Researcher: This site on a DUF2188 domain-containing protein from Natrialbaceae combines a glutamate-rich helix with strands bearing aromatic side chains, and has arginines in both parts. How does a minibinder satisfy such mixed chemistry?

The target sequence is: MPDSDDTEYEWEVMVTADVEHTPRVTADSPDDAEDEAAEYIREEYGATPENVTHETELSDGRHQVCVWAERHFYPTATEATEADALEAAKEEVQREHSVQTSDIRGTSARKIREVPA

The starting binder is: RLEELRRRAEGFPEEELREMERILDFAGDNGVPDEVIDLIELVIANYLGEIDDPDETEERIEEVSRSNDDFAINYTLPNLMILIARLKRARR

Backbone model:
Amino acid sequence: MPDSDDTEYEWEVMVTADVEHTPRVTADSPDDAEDEAAEYIREEYGATPENVTHETELSDGRHQVCVWAERHFYPTATEATEADALEAAKEEVQREHSVQTSDIRGTSARKIREVPA
Amino acid sequence: RLEELRRRAEGFPEEELREMERILDFAGDNGVPDEVIDLIELVIANYLGEIDDPDETEERIEEVSRSNDDFAINYTLPNLMILIARLKRARR
């Protein structure tokens, strides 16, 4: 019979990752577009832009800008161990935000509650 | 100190008040260092018009964020950044 202590817990996991965004902004110049894109990322996600590069001007006059920003995500996972919760959380963030493993800066977990069997 | 900040935040517009109350609730439940509480106070002061330093406040939030890996800090600071960036947009 399996160990009766095979208890699952709900975990909150902080996943820290670099995430690429490609906002399209209205601006008078490529330099102004970079500033507008950075400000959009700050307002939309609360993130700090780390790399901001104008890519192109679109046919409608808007500018497409590439913004890399470090972000923190807080997925939850229900698992018996911290290691399984960290893995589940990383996989979720990678899938949801198109983040590669090399872009993950770190993970940490806290146990929220025991889940009744 | 968090109770005084909650009272001062009552001057916020309704939606931003709810966001600040969530931030204050989290800070009280999880504990954050005084440096983060100072940032919360700065965001409130900017919203109330007691100071007009949203760019400086934004820079300080970014500096603290870059220098910390703490779970509660990195939960709190993005929400402060959203509020101060929103204020900047509203005043443009």

Modeller: Mainly through its fifth helix, which runs from the target's Met14 and Tyr74, past Gly46, to Glu36, Glu39 and Glu43. All structures and outcomes here come from a computational model and have not been measured.

Researcher: The binder's Ala85 rests against the target's Arg42 and Glu43. What does methionine in place of Ala85 do?

Modeller: It is expected to reduce affinity sharply, and no reliable complex emerges. The helices probably sit too close here for a long side chain.

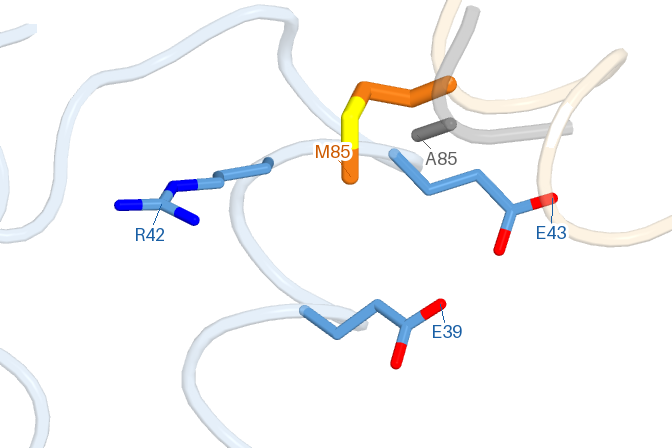
Methionine in place of Ala85 near the target's Glu39, Arg42 and Glu43, with the old side chain gray, the new one orange and target residues blue. Throughout, dashed lines are the polar contacts of just the one model drawn; the discussion ignores those that don't recur across predictions.

Researcher: Take methionine in place of Phe71, valine in place of Met81 and alanine in place of Arg86. On the target, Phe71 covers Glu12, Val13, Met14, Tyr74 and Arg110, Met81 meets Arg42 and Gly46, and Arg86 grazes Glu43.

Modeller: A large loss of affinity is predicted, with no dependable pose. Losing the broad aromatic ring could be responsible, but the three effects cannot be separated.

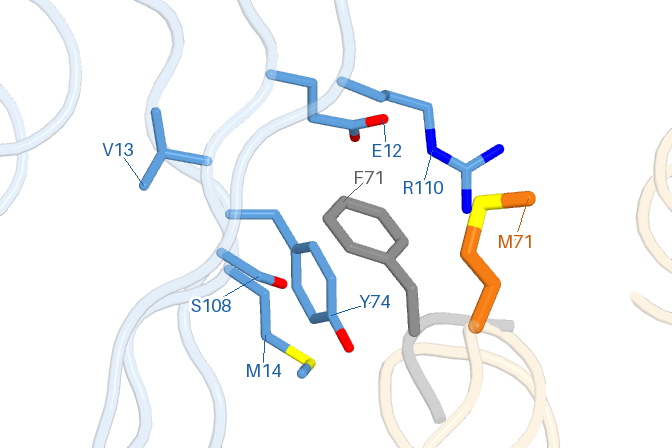
Methionine in place of Phe71, overlaid on the earlier pose beside the target's Met14, Tyr74 and Arg110.

Researcher: And arginine in place of Tyr75, which lies against the target's Tyr74 and shares a backbone hydrogen bond with it?

Modeller: That is expected to reduce affinity greatly. The binder's placement becomes uncertain, perhaps because a flexible, charged chain is a poor substitute for ring packing.

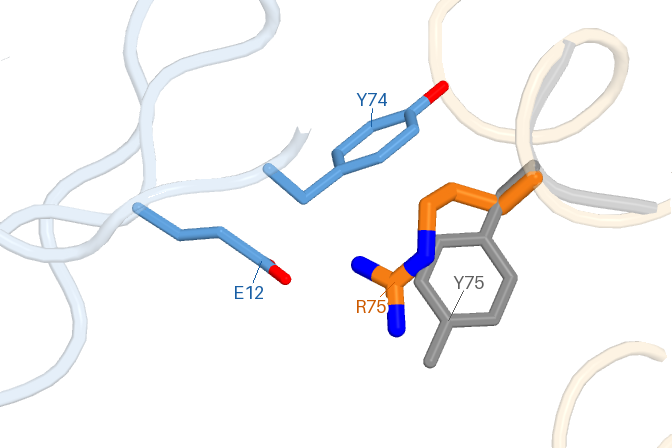
Arginine in place of Tyr75, overlaid on the earlier pose near the target's Glu12 and Tyr74.

Researcher: The binder's Glu58 forms a salt bridge with the target's Arg42 and lies near its Glu39. What about glutamine in place of Glu58?

Modeller: This is expected to enhance affinity, and becomes the best design so far. Gln58 still leans on Arg42, and the binder's Arg86 now settles against Glu43. Relief from repulsion by Glu39 seems to outweigh the lost salt bridge.

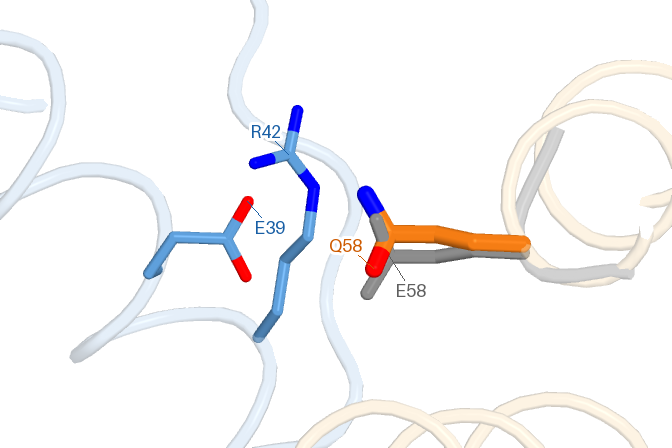
Glutamine in place of Glu58, with the target's Glu39 and Arg42.

Researcher: With Arg86 now against the target's Glu43, how does valine in place of Arg86 fare?

Modeller: Predicted affinity falls steeply, and the complex is no longer well defined. Valine is short, uncharged and less comfortable in a helix, any of which could matter.

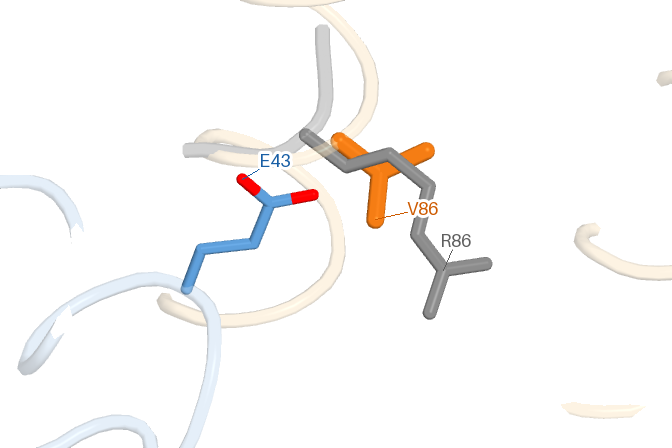
Valine in place of Arg86, overlaid on the earlier pose with the target's Glu43.

Researcher: Consider tyrosine in place of Phe71, serine in place of Asn74 and glycine in place of Ala85. Phe71 covers the target's strands, Asn74 touches its His72 and hydrogen-bonds with Tyr74 through backbone, and Ala85 meets its Arg42 and Glu43.

Modeller: Together they are expected to reduce affinity severely, leaving no trustworthy pose. Glycine may loosen the helix, or the added hydroxyl may fit badly, but no single cause is established.

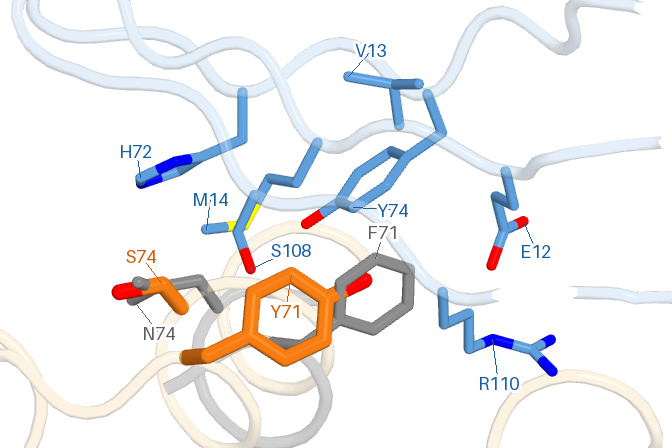
Tyrosine in place of Phe71 and serine in place of Asn74, among the target's Met14, His72, Tyr74 and Arg110.

Researcher: What of aspartate in place of Glu62, which pairs with the target's Arg42 and touches its Thr48?

Modeller: The prediction is enhanced affinity, so Asp62 joins Gln58 in the best design so far. It keeps the salt bridge and adds a hydrogen bond to Thr48, suggesting that the shorter chain positions its carboxylate for both partners. The binder's Lys88 also gains packing on Glu39, while Gln58 leaves Arg42.

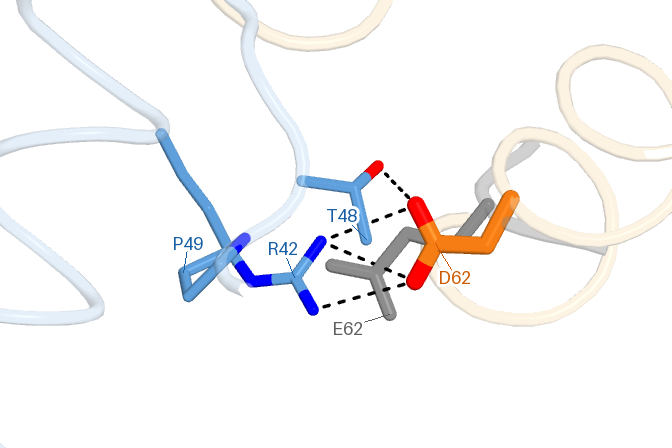
Aspartate in place of Glu62, with the target's Arg42 and Thr48.

Researcher: The binder's Asn74 now touches the target's Met14 as well as His72. What happens with arginine in place of Asn74?

Modeller: It is expected to reduce affinity considerably. Arg74 keeps the backbone hydrogen bond, rests on the target's Tyr74 and reaches Glu12 for a salt bridge. However, it abandons Met14 and His72 and brings positive charge near Arg110, which plausibly costs more than the new pairing returns.

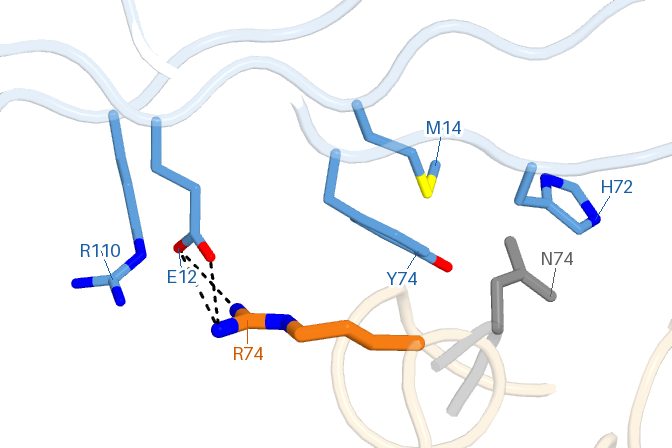
Arginine in place of Asn74, with the target's Glu12, Met14, His72, Tyr74 and Arg110.

Researcher: And tyrosine in place of Lys88, the salt-bridge partner of the target's Glu39?

Modeller: Expected affinity drops a long way, with no convincing arrangement of the two chains. A neutral ring presumably cannot replace that charge pairing.

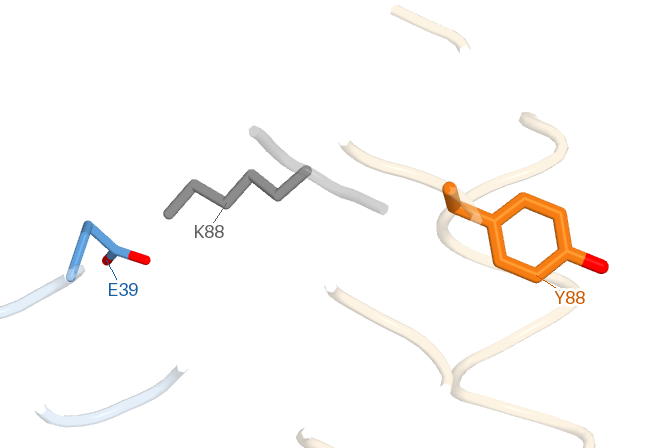
Tyrosine in place of Lys88, overlaid on the earlier pose with the target's Glu39.

Researcher: How about glutamine in place of Arg86, again at the contact with the target's Glu43?

Modeller: This is expected to reduce affinity, though less than valine. Gln86 still touches Glu43, so a long polar chain appears to do part of the job, with positive charge probably supplying the rest.

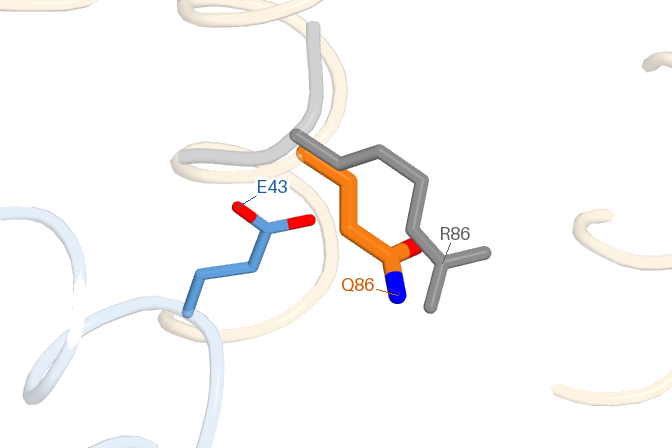
Glutamine in place of Arg86, beside the target's Glu43.

Researcher: The binder's Arg89 has a salt bridge to that same glutamate. What about phenylalanine in place of Arg89?

Modeller: A major reduction in affinity is predicted, and the pose becomes unreliable. The likely problem is a greasy ring facing carboxylates that need polar partners.

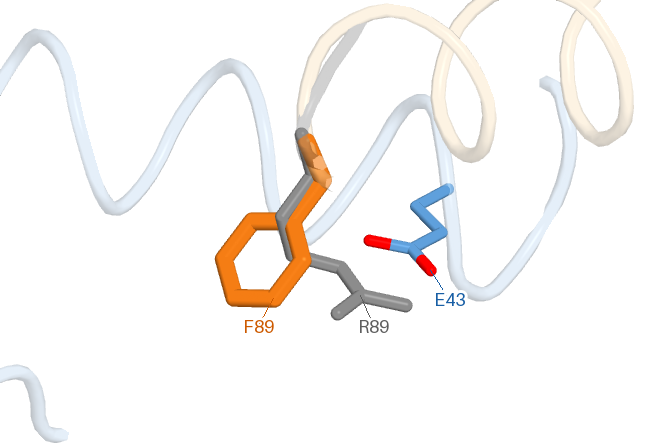
Phenylalanine in place of Arg89, overlaid on the earlier pose with the target's Glu43.

Researcher: In a binder loop, Asp69 just brushes the target's Met14 and Thr16. What does phenylalanine in place of Asp69 do?

Modeller: It is expected to reduce affinity heavily, with no clear docking. Such faint contacts do not explain that, although the loop may need a small polar residue.

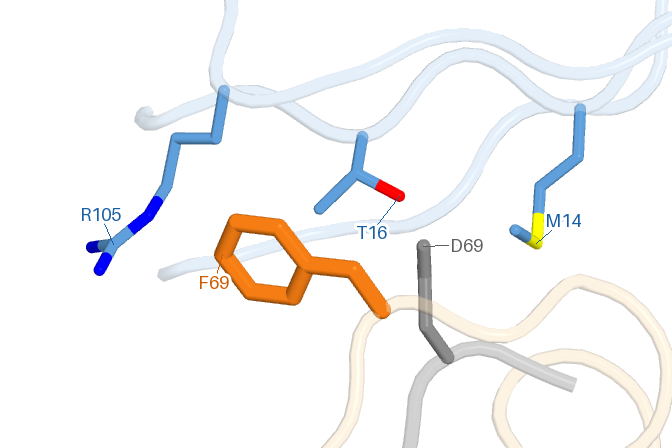
Phenylalanine in place of Asp69, near the target's Met14, Thr16 and Arg105.

Researcher: Now leucine in place of Glu21, aspartate in place of Pro78 and arginine in place of Ile82. Glu21 has no lasting target contact, Pro78 touches the target's Gly46, and Ile82 its Tyr45 and Gly46.

Modeller: The combination is expected to enhance affinity, and all three enter the best design so far. Asp78 hydrogen-bonds to the target's His72 and Tyr74. Arg82 retains the old packing, extends it to Glu43 and hydrogen-bonds to that residue's backbone, while Leu21 makes no steady contact. The binder also gains a salt bridge from Arg86 to Glu43, a backbone hydrogen bond between Asp69 and Ser108, and renewed packing of Phe71 on Val13. The added polar bonds probably help, but the credit cannot be divided.

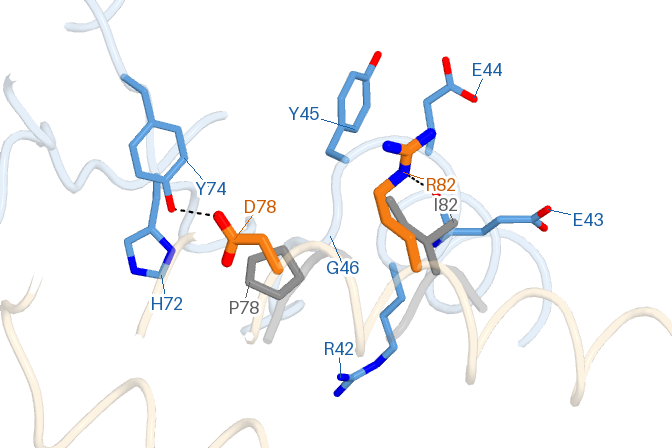
Arginine in place of Ile82 and aspartate in place of Pro78, with the target's Glu43, Tyr45, Gly46, His72 and Tyr74.

Researcher: What about glutamate in place of Ala72, which only skims the target's Arg110?

Modeller: Much lower affinity is predicted, without a credible pose, despite the opposite charge nearby. The contacts leave the reason unclear.

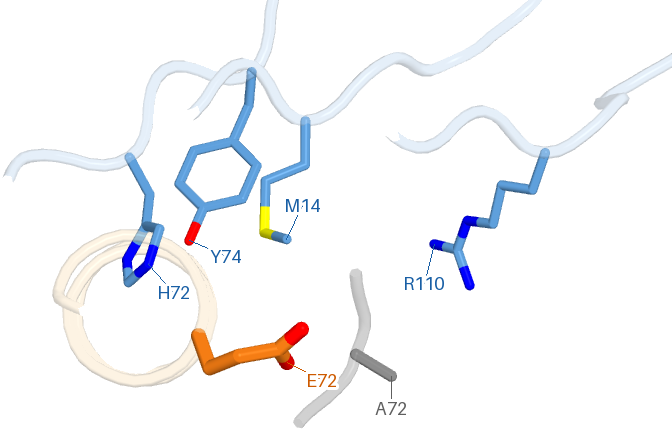
Glutamate in place of Ala72, overlaid on the earlier pose near the target's Met14, Tyr74 and Arg110.

Researcher: Take serine in place of Asp69, serine in place of Met81 and lysine in place of Arg89. On the target, Asp69 bonds with Ser108, Met81 touches Arg42 and Gly46, and Arg89 bridges Glu36 and Glu43 while lying against Glu39 and Tyr40.

Modeller: Affinity is expected to stay about level, so none is carried forward. Ser69 keeps the backbone bond, Ser81 touches only Gly46, and Lys89 pairs only with Glu43. The binder's Asp62 also loses its hydrogen bond to Thr48. The missing contacts may be dispensable, or the substitutions may offset one another.

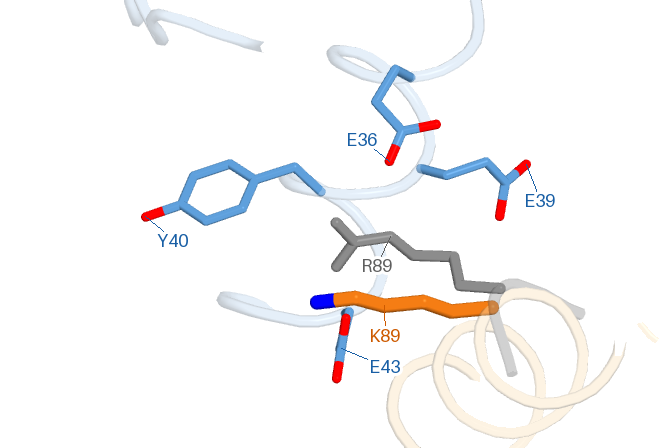
Lysine in place of Arg89, with the target's Glu36, Glu39, Tyr40 and Glu43.

Researcher: And isoleucine in place of Arg82, which bonds to the target's Glu43 backbone and lies along Tyr45 and Gly46?

Modeller: Restoring the original residue is expected to reduce affinity drastically, and no secure pose remains. Arginine therefore seems important in this background, perhaps because it caps the end of the target's helix. Isoleucine is compatible with the starting pose, so its effect may depend on neighbours such as Asp78.

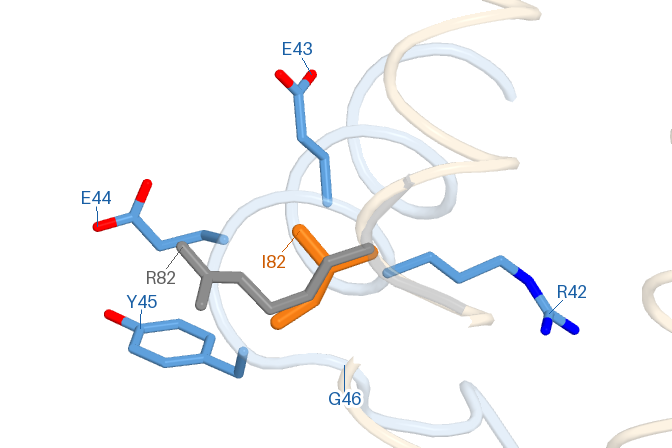
Isoleucine in place of Arg82, overlaid on the earlier pose with the target's Glu43, Tyr45 and Gly46.

Researcher: Which design is best overall?

Modeller: The mutant carrying Leu21, Gln58, Asp62, Asp78 and Arg82. Its modelled interface is confident, with Gln58 now hydrogen-bonded to the target's Glu39, and its predicted affinity is far above that of the starting binder.

Its sequence is: RLEELRRRAEGFPEEELREMLRILDFAGDNGVPDEVIDLIELVIANYLGEIDDPDETQERIDEVSRSNDDFAINYTLDNLMRLIARLKRARR

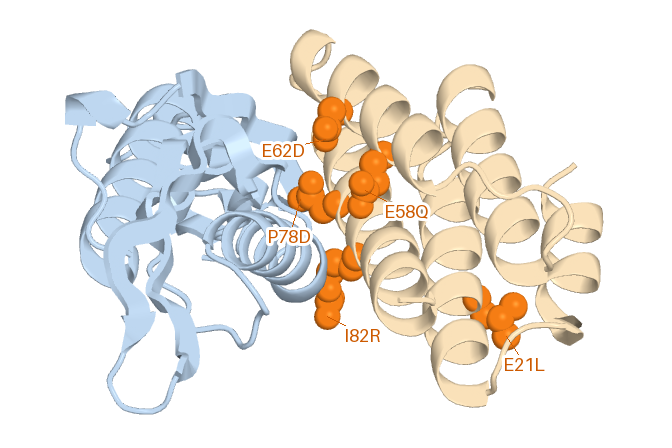
The final complex, with the target pale blue, the binder pale orange and side chains that differ from the start as orange spheres.

Researcher: What does this target want from a binder?

Modeller: Against the target's acidic helix, the predictions favor arginine at binder positions 82 and 86, lysine at 88 and a positive side chain at 89, with a compact alanine at 85. They favor a neutral amide at 58 near the target's Glu39, and aspartate at 62 for its Arg42 and Thr48. Over the strands, the preferred design keeps Phe71, Asn74 and Tyr75, with Asp78 bonding to the target's His72 and Tyr74, although the roles of Phe71 and Asp78 are not isolated.

The predictions argue against bulk at binder positions 69 and 85, hydrophobic replacements for the basic residues, arginine at 74 or 75, and glutamate at 72. A charge appears to suit this surface only when its other neighbours can accommodate it too.